Q: The target is a DUF2958 domain-containing protein from an unclassified Polaromonas.

Target sequence: MFGFTASCVGRGWSEDRSRPSQDVREKDSMKLHDEIKKRCEQYPLHSQQNVADPMLCAKLFFPLGSGAWYVAEYNPITFEAFGYVSGMDVDEWGYFSVAELLEVKVAGVFSIEVSLHFSSRPASELGILR

Starting nanobody, numbered sequentially along the chain: QVQLQESGGGLVQAGGSLRLSCAASRSNFIILIMNWYRQPPGMQRELVATIKDDDITYYADSVKGRFTISRDRARNTVYLQMNSLKPEDTGVYYCNAKVESGDTGRNYHYWGQGTQVTVSS

Here is the predicted structure of the unmutated complex.
């Protein structure tokens, strides 16, 4: 099982003056978790274990680089997810920690985001086969 | 498939201005993140500016206050306005986009071919 580690650090970055305060960034992280929890409430961990074409209920991504996490199952108490990870070392199904993803900050300003445009759909629609 | 096309590069004297454009090919997609990178002669590619889907922007310290990133959603185009140009700004400028397919919801990550910017003293 591969965990996420941010590897795009190493360049000088600065925030635009329109960047929200630290209090807003903390509230944004809580809003992101609430969004994932709501989107995935029908699909607790292991709920799609015997499903050939599981539903993907949420998508997380990193603004820099190619990483994306498509969530199929989620436990909002333990923050453990099962889904498809693409754009990292290996594209594969696996378990990952939403808590670890939501704590990622690169250059103090880049964080994992939740796609607000993503609607639940079968993995096969994305060309993802189990 | 999305293709990114940069334009607006060229030769300009120090203190001058250029506006770069990065147009995405017409398709059913959403630009989630647009980045401008540059590669100075003999050096590694470096991030210059970022614009997110919510229009929050980020700039490298070396360009802050001189460069402005913006977008025209109707034209699927992102711009980099470069003012008060210095010889140190010389390099190949690349646009880089992370997009979401409107048809499938899948993320894709694309690079443009680059446009040369040369700032003479």

A: All structures and binding changes here are computational predictions, not measurements.

Q: What does G to P at position 102, in the binder's CDR3, do?

A: Computed binding goes up, making this the incumbent. Glycine has no steady contact, whereas proline's backbone hydrogen-bonds to target R121. Binder T104 loses its bond to R121, and binder N107 loses packing on target K59 and a bond to target Y70. Stiffening the loop may outweigh those losses.

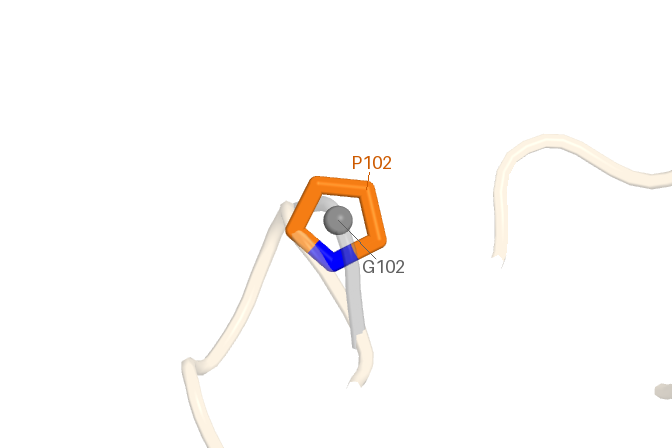
G to P at position 102, with no target residue close enough to draw; close-ups show old side chains gray, new ones orange and target residues blue. These views use one predicted model apiece and draw its polar contacts as dashes; the text follows the consensus of the predictions, so the two can differ.

Q: And D to E at position 53, in CDR2?

A: The modelled interaction gets stronger, so the change stays. In the incumbent, aspartate only grazes target H117; glutamate, one carbon longer, hydrogen-bonds to it and packs against it. Binder D103 also gains a backbone bond to target R121, and binder H109 packs on target G65.

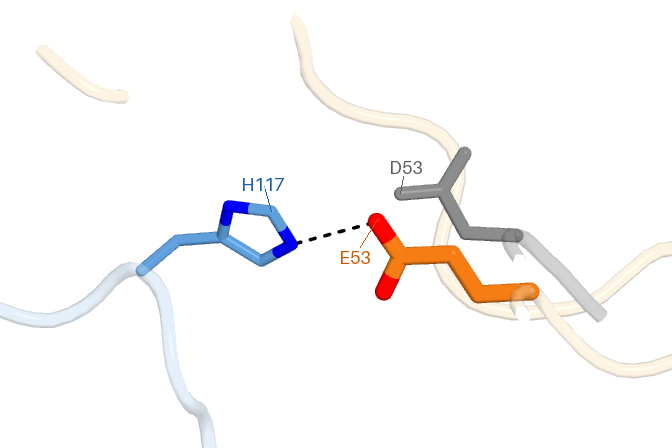
D to E at position 53, beside target H117.

Q: What about E to Q at position 100, in CDR3?

A: It ranks far lower. Glutamate forms a salt bridge with target K59, hydrogen-bonds to S115 and the F118 backbone, and lies against H117. With glutamine, no reliable binding arrangement emerges. The two are similar in size, so the missing charge is the likely cause.

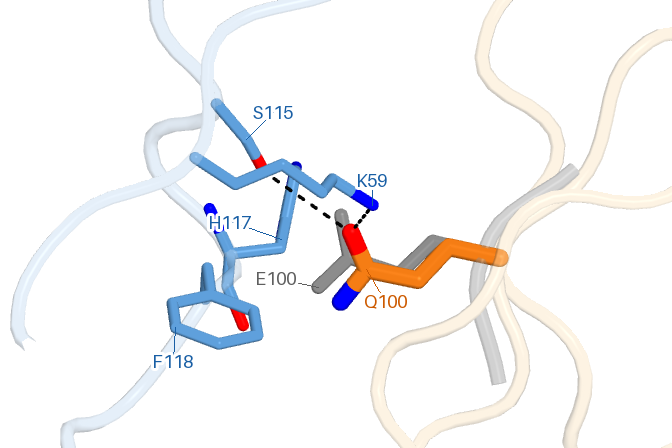
E to Q at position 100, with target K59, S115, H117 and F118.

Q: How does T to K at position 104 fare?

A: Computed binding falls sharply. Both residues only brush target R121, E125 and L126 from CDR3, and binder H109 gains packing on target S66. These contacts don't explain the drop.

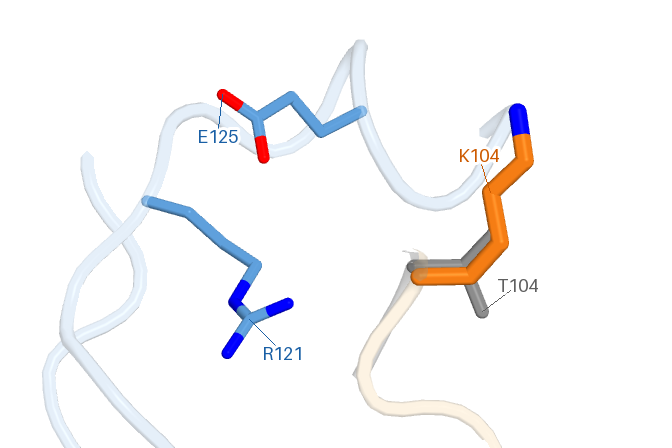
T to K at position 104, near target R121 and E125.

Q: Next is N to W at position 35, in CDR1.

A: The modelled interaction weakens. Asparagine hardly reaches target L64, while tryptophan packs on P63 and L64, but the binder shifts. It gains packing on target F4, W13 and F118, yet binder L47 leaves target L64, and binder E100 and H109 lose bonds to the target's backbone. The large ring may cost more by displacing its neighbours than it adds.

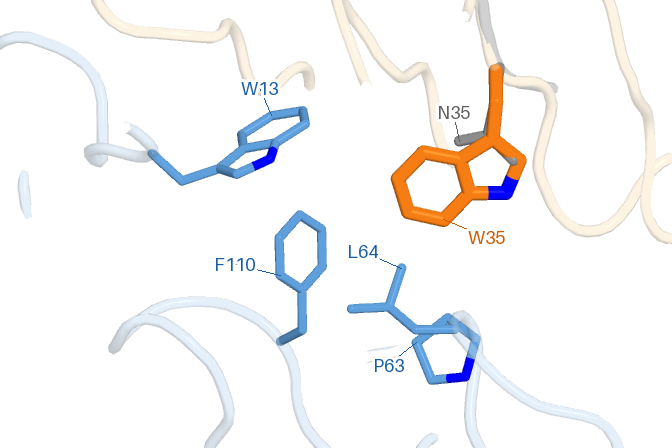
N to W at position 35, with the old binder overlaid on the new pose and target W13, P63, L64 and F110.

Q: What happens with E to N at position 53?

A: This ranks lower. Glutamate's hydrogen bond and packing with target H117 dwindle to a faint touch, and the binder's D103 and H109 contacts from round two disappear. Like aspartate, asparagine seems too short.

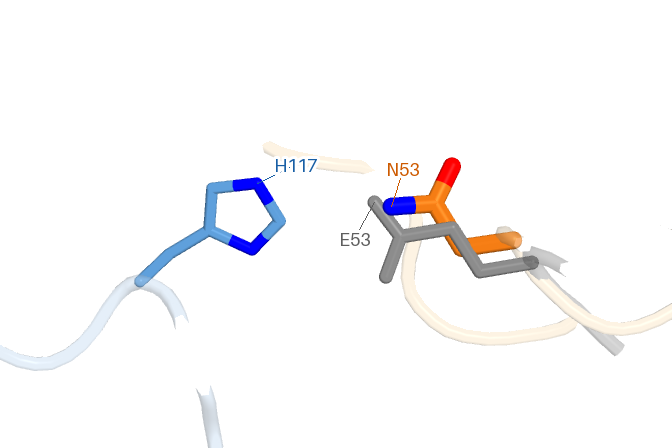
E to N at position 53, beside target H117.

Q: And G to K at position 105, in CDR3?

A: Computed binding goes down steeply. Glycine's backbone hydrogen-bonds to target K59, while the lysine variant has no dependable placement on the target. Crowding or added positive charge could be responsible.

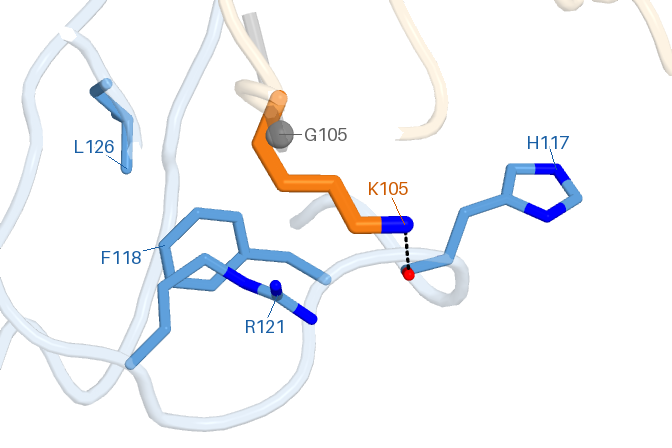
G to K at position 105, with target H117, F118, R121 and L126.

Q: What does R to Y at position 106 do?

A: The modelled interaction gets weaker. From CDR3, arginine packs on target L126 and hydrogen-bonds to its backbone. Tyrosine packs on L126 and Y70 but lacks that bond. Binder K98 and T104 gain contacts, while binder E100 and P102 lose bonds to target F118 and R121. The ring apparently cannot replace arginine's long, flexible hydrogen-bond donor.

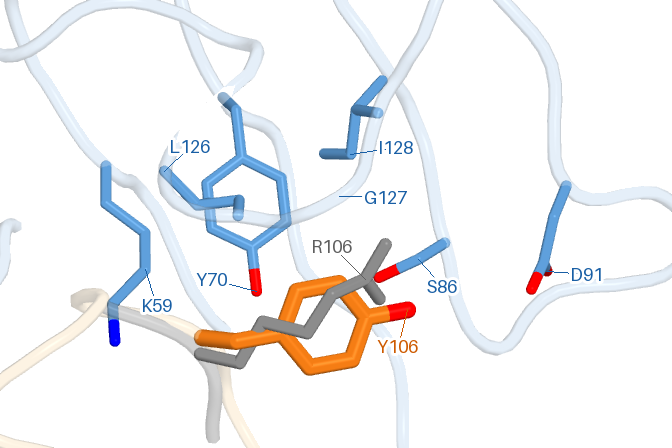
R to Y at position 106, with target residues including K59, Y70 and L126.

Q: How about E to K at position 53?

A: The design ranks far lower. Glutamate's grip on target H117 gives way to an uncertain complex. Lysine has length but cannot accept a hydrogen bond, which suggests this site needs both reach and an acceptor.

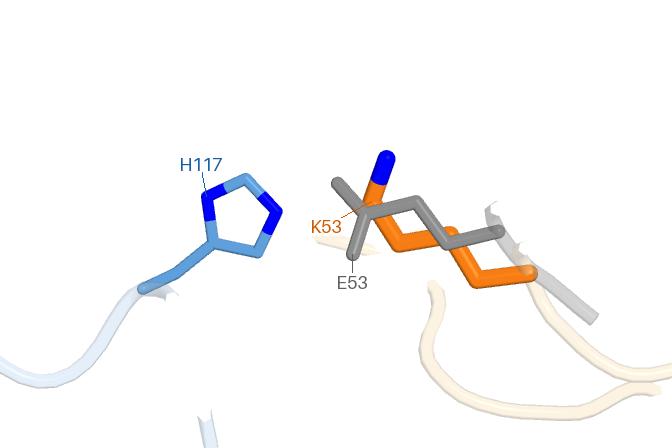
E to K at position 53, beside target H117.

Q: And G to L at position 105?

A: Computed binding drops a long way. Where glycine bonds through its backbone to target K59, leucine leaves the binder without a convincing pose. Leucine is neutral, so charge alone cannot explain both results here; limited room or a backbone shape needing glycine fits better.

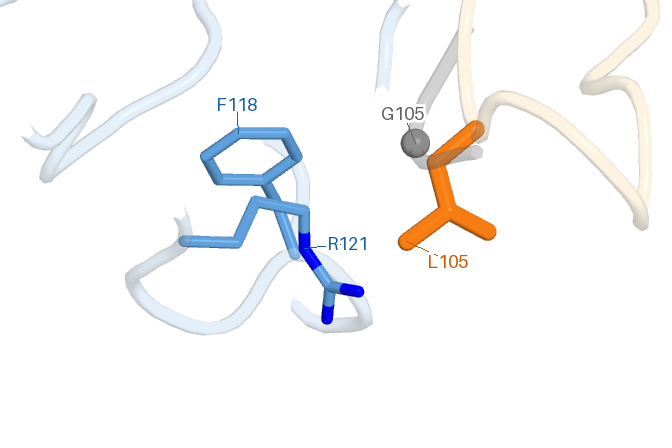
G to L at position 105, with target F118 and R121.

Q: What comes of E to D at position 100?

A: The modelled interaction is much weaker. Aspartate keeps the salt bridge with target K59 and the bond to S115, but loses H117 and F118. Binder D103 and N107 lose bonds to target R121 and K59, though binder L47 gains packing on target W13. Taken with glutamine, this implies that charge and length both matter.

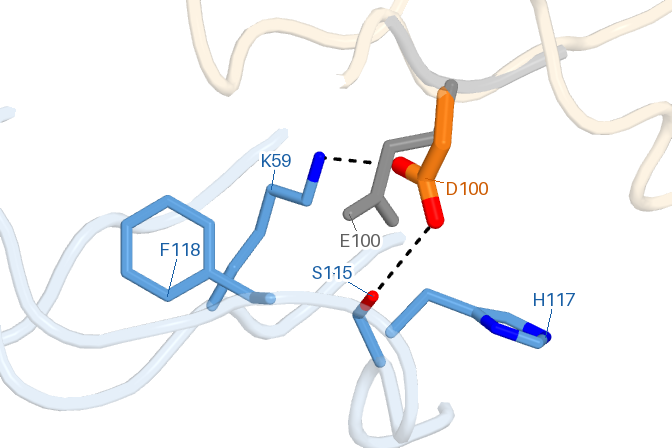
E to D at position 100, with target K59, S115, H117 and F118.

Q: What about D to P at position 103, in CDR3?

A: It ranks far below the incumbent. Aspartate's backbone hydrogen-bonds to target R121, whereas proline merely skims R121 and E125. A second consecutive proline may restrict the loop too much, and removing negative charge near an arginine could also hurt.

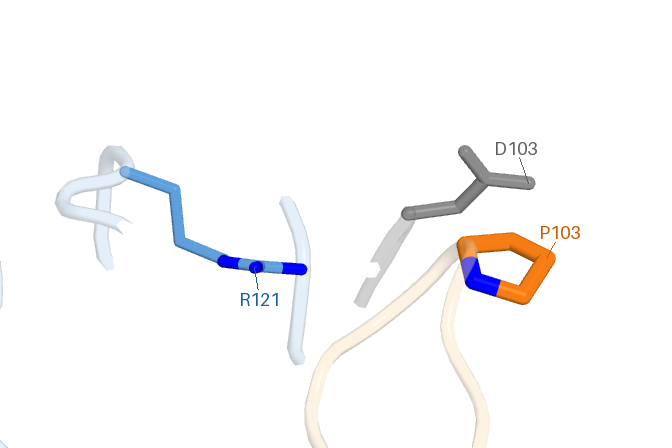
D to P at position 103, beside target R121.

Q: Next is L to Y at position 32, in CDR1.

A: Computed binding goes down heavily. Both side chains rest on target F61, but with tyrosine, binder E100 and D103 lose their bonds to target F118 and R121. The larger ring may disturb how CDR3 sits.

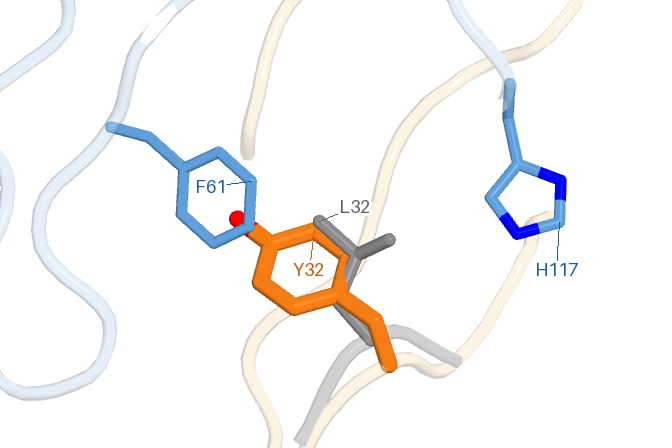
L to Y at position 32, with target F61 and H117.

Q: How does H to F at position 109, in CDR3, compare?

A: The modelled interaction weakens. Histidine packs on target G65 and hydrogen-bonds to its backbone. Phenylalanine packs on L64 and G65 but has no donor in its ring, and the extra packing apparently doesn't make up for the bond.

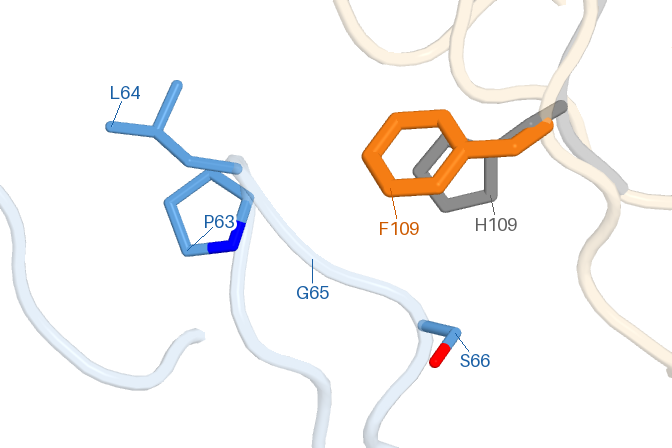
H to F at position 109, with target P63, L64, G65 and S66.

Q: And I to L at position 30, in CDR1?

A: This ranks far lower. Either residue packs on target H117, but with leucine, binder E53 loses its hold on H117 and binder E100 loses its bond to target F118. Moving the side chain's branch point may unsettle this cluster.

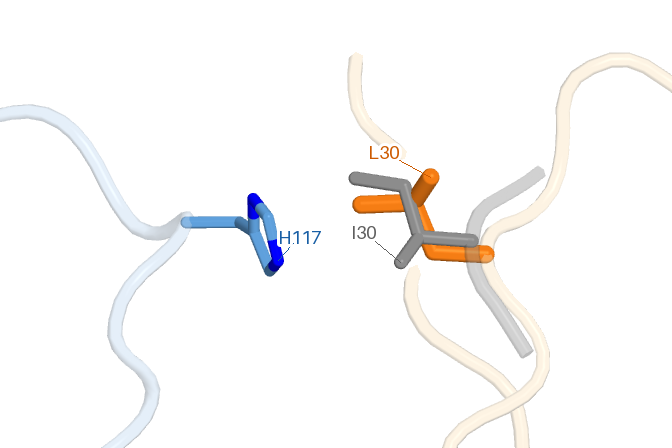
I to L at position 30, beside target H117.

Q: What does K to L at position 98, in CDR3, do?

A: Computed binding goes up, giving a new incumbent. Lysine packs on target F61 and P63 and hydrogen-bonds to the backbone of F62 and G65. Leucine keeps only the packing, and binder H109 stops packing on target G65. Sparing a charge from burial against this greasy patch plausibly outweighs the lost bonds.

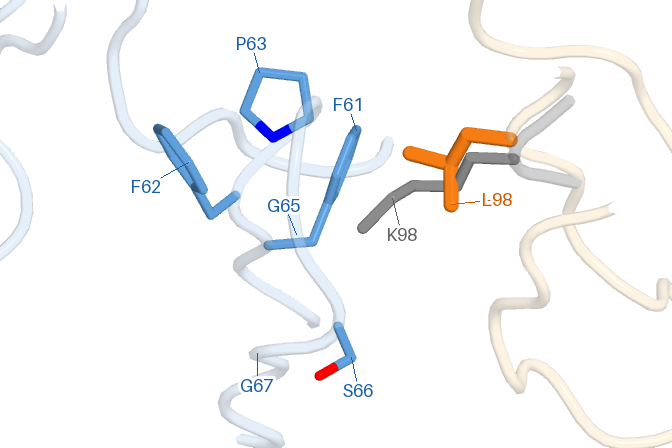
K to L at position 98, with target residues including F61, F62, P63 and G65.

Q: And I to V at position 30?

A: It ranks about level, so the incumbent stands. Valine packs on target H117 as isoleucine does, and binder D61 gains a backbone bond with target G12. Both residues branch at the beta carbon, unlike leucine, which may explain the tolerance.

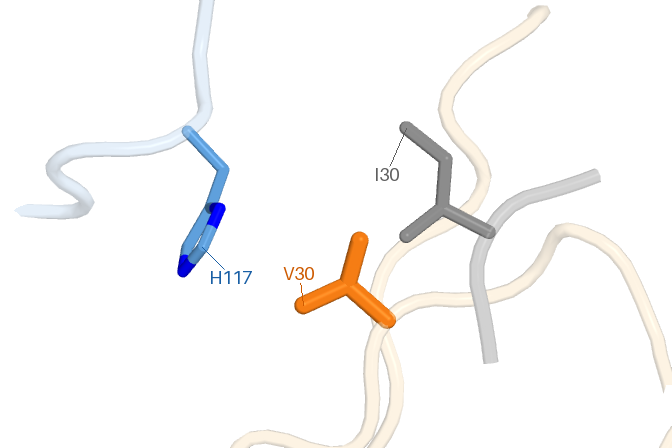
I to V at position 30, beside target H117.

Q: Which design is best overall?

A: The one from round sixteen, carrying G to P at position 102, D to E at position 53 and K to L at position 98. It ranks far higher than the start, with a confidently predicted interface.

Final sequence: QVQLQESGGGLVQAGGSLRLSCAASRSNFIILIMNWYRQPPGMQRELVATIKEDDITYYADSVKGRFTISRDRARNTVYLQMNSLKPEDTGVYYCNALVESPDTGRNYHYWGQGTQVTVSS

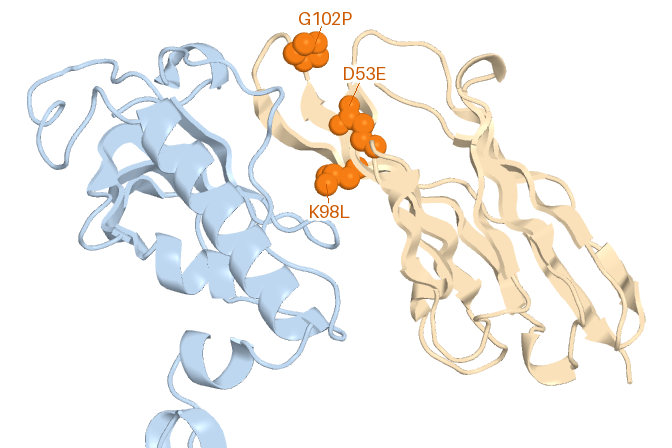
The final complex, with the target pale blue, the binder pale orange and the changed side chains as orange spheres.

Q: What does this target want from a binder?

A: The predictions favor glutamate at binder position 100, spanning target K59, S115 and H117, and at 53, reaching H117. They favor a beta-branched hydrophobic residue at 30 against H117, and leucines at 32 and 98 on the target's F61 and P63 patch.

In CDR3, they favor P102, D103 and T104 presenting backbone to target R121, G105 and N107 meeting target K59, and donors at 106 and 109 for the backbone of target L126 and G65. Binder L47, T50 and Y58 cover target F110, and binder K52 pairs with target E113, though no round varies these.

They disfavor shortening either glutamate or removing its negative charge, bulky rings at 32 and 35, leucine at 30, proline at 103, lysine at 104, large side chains at 105, and trading the bonds at 106 and 109 for aromatic packing.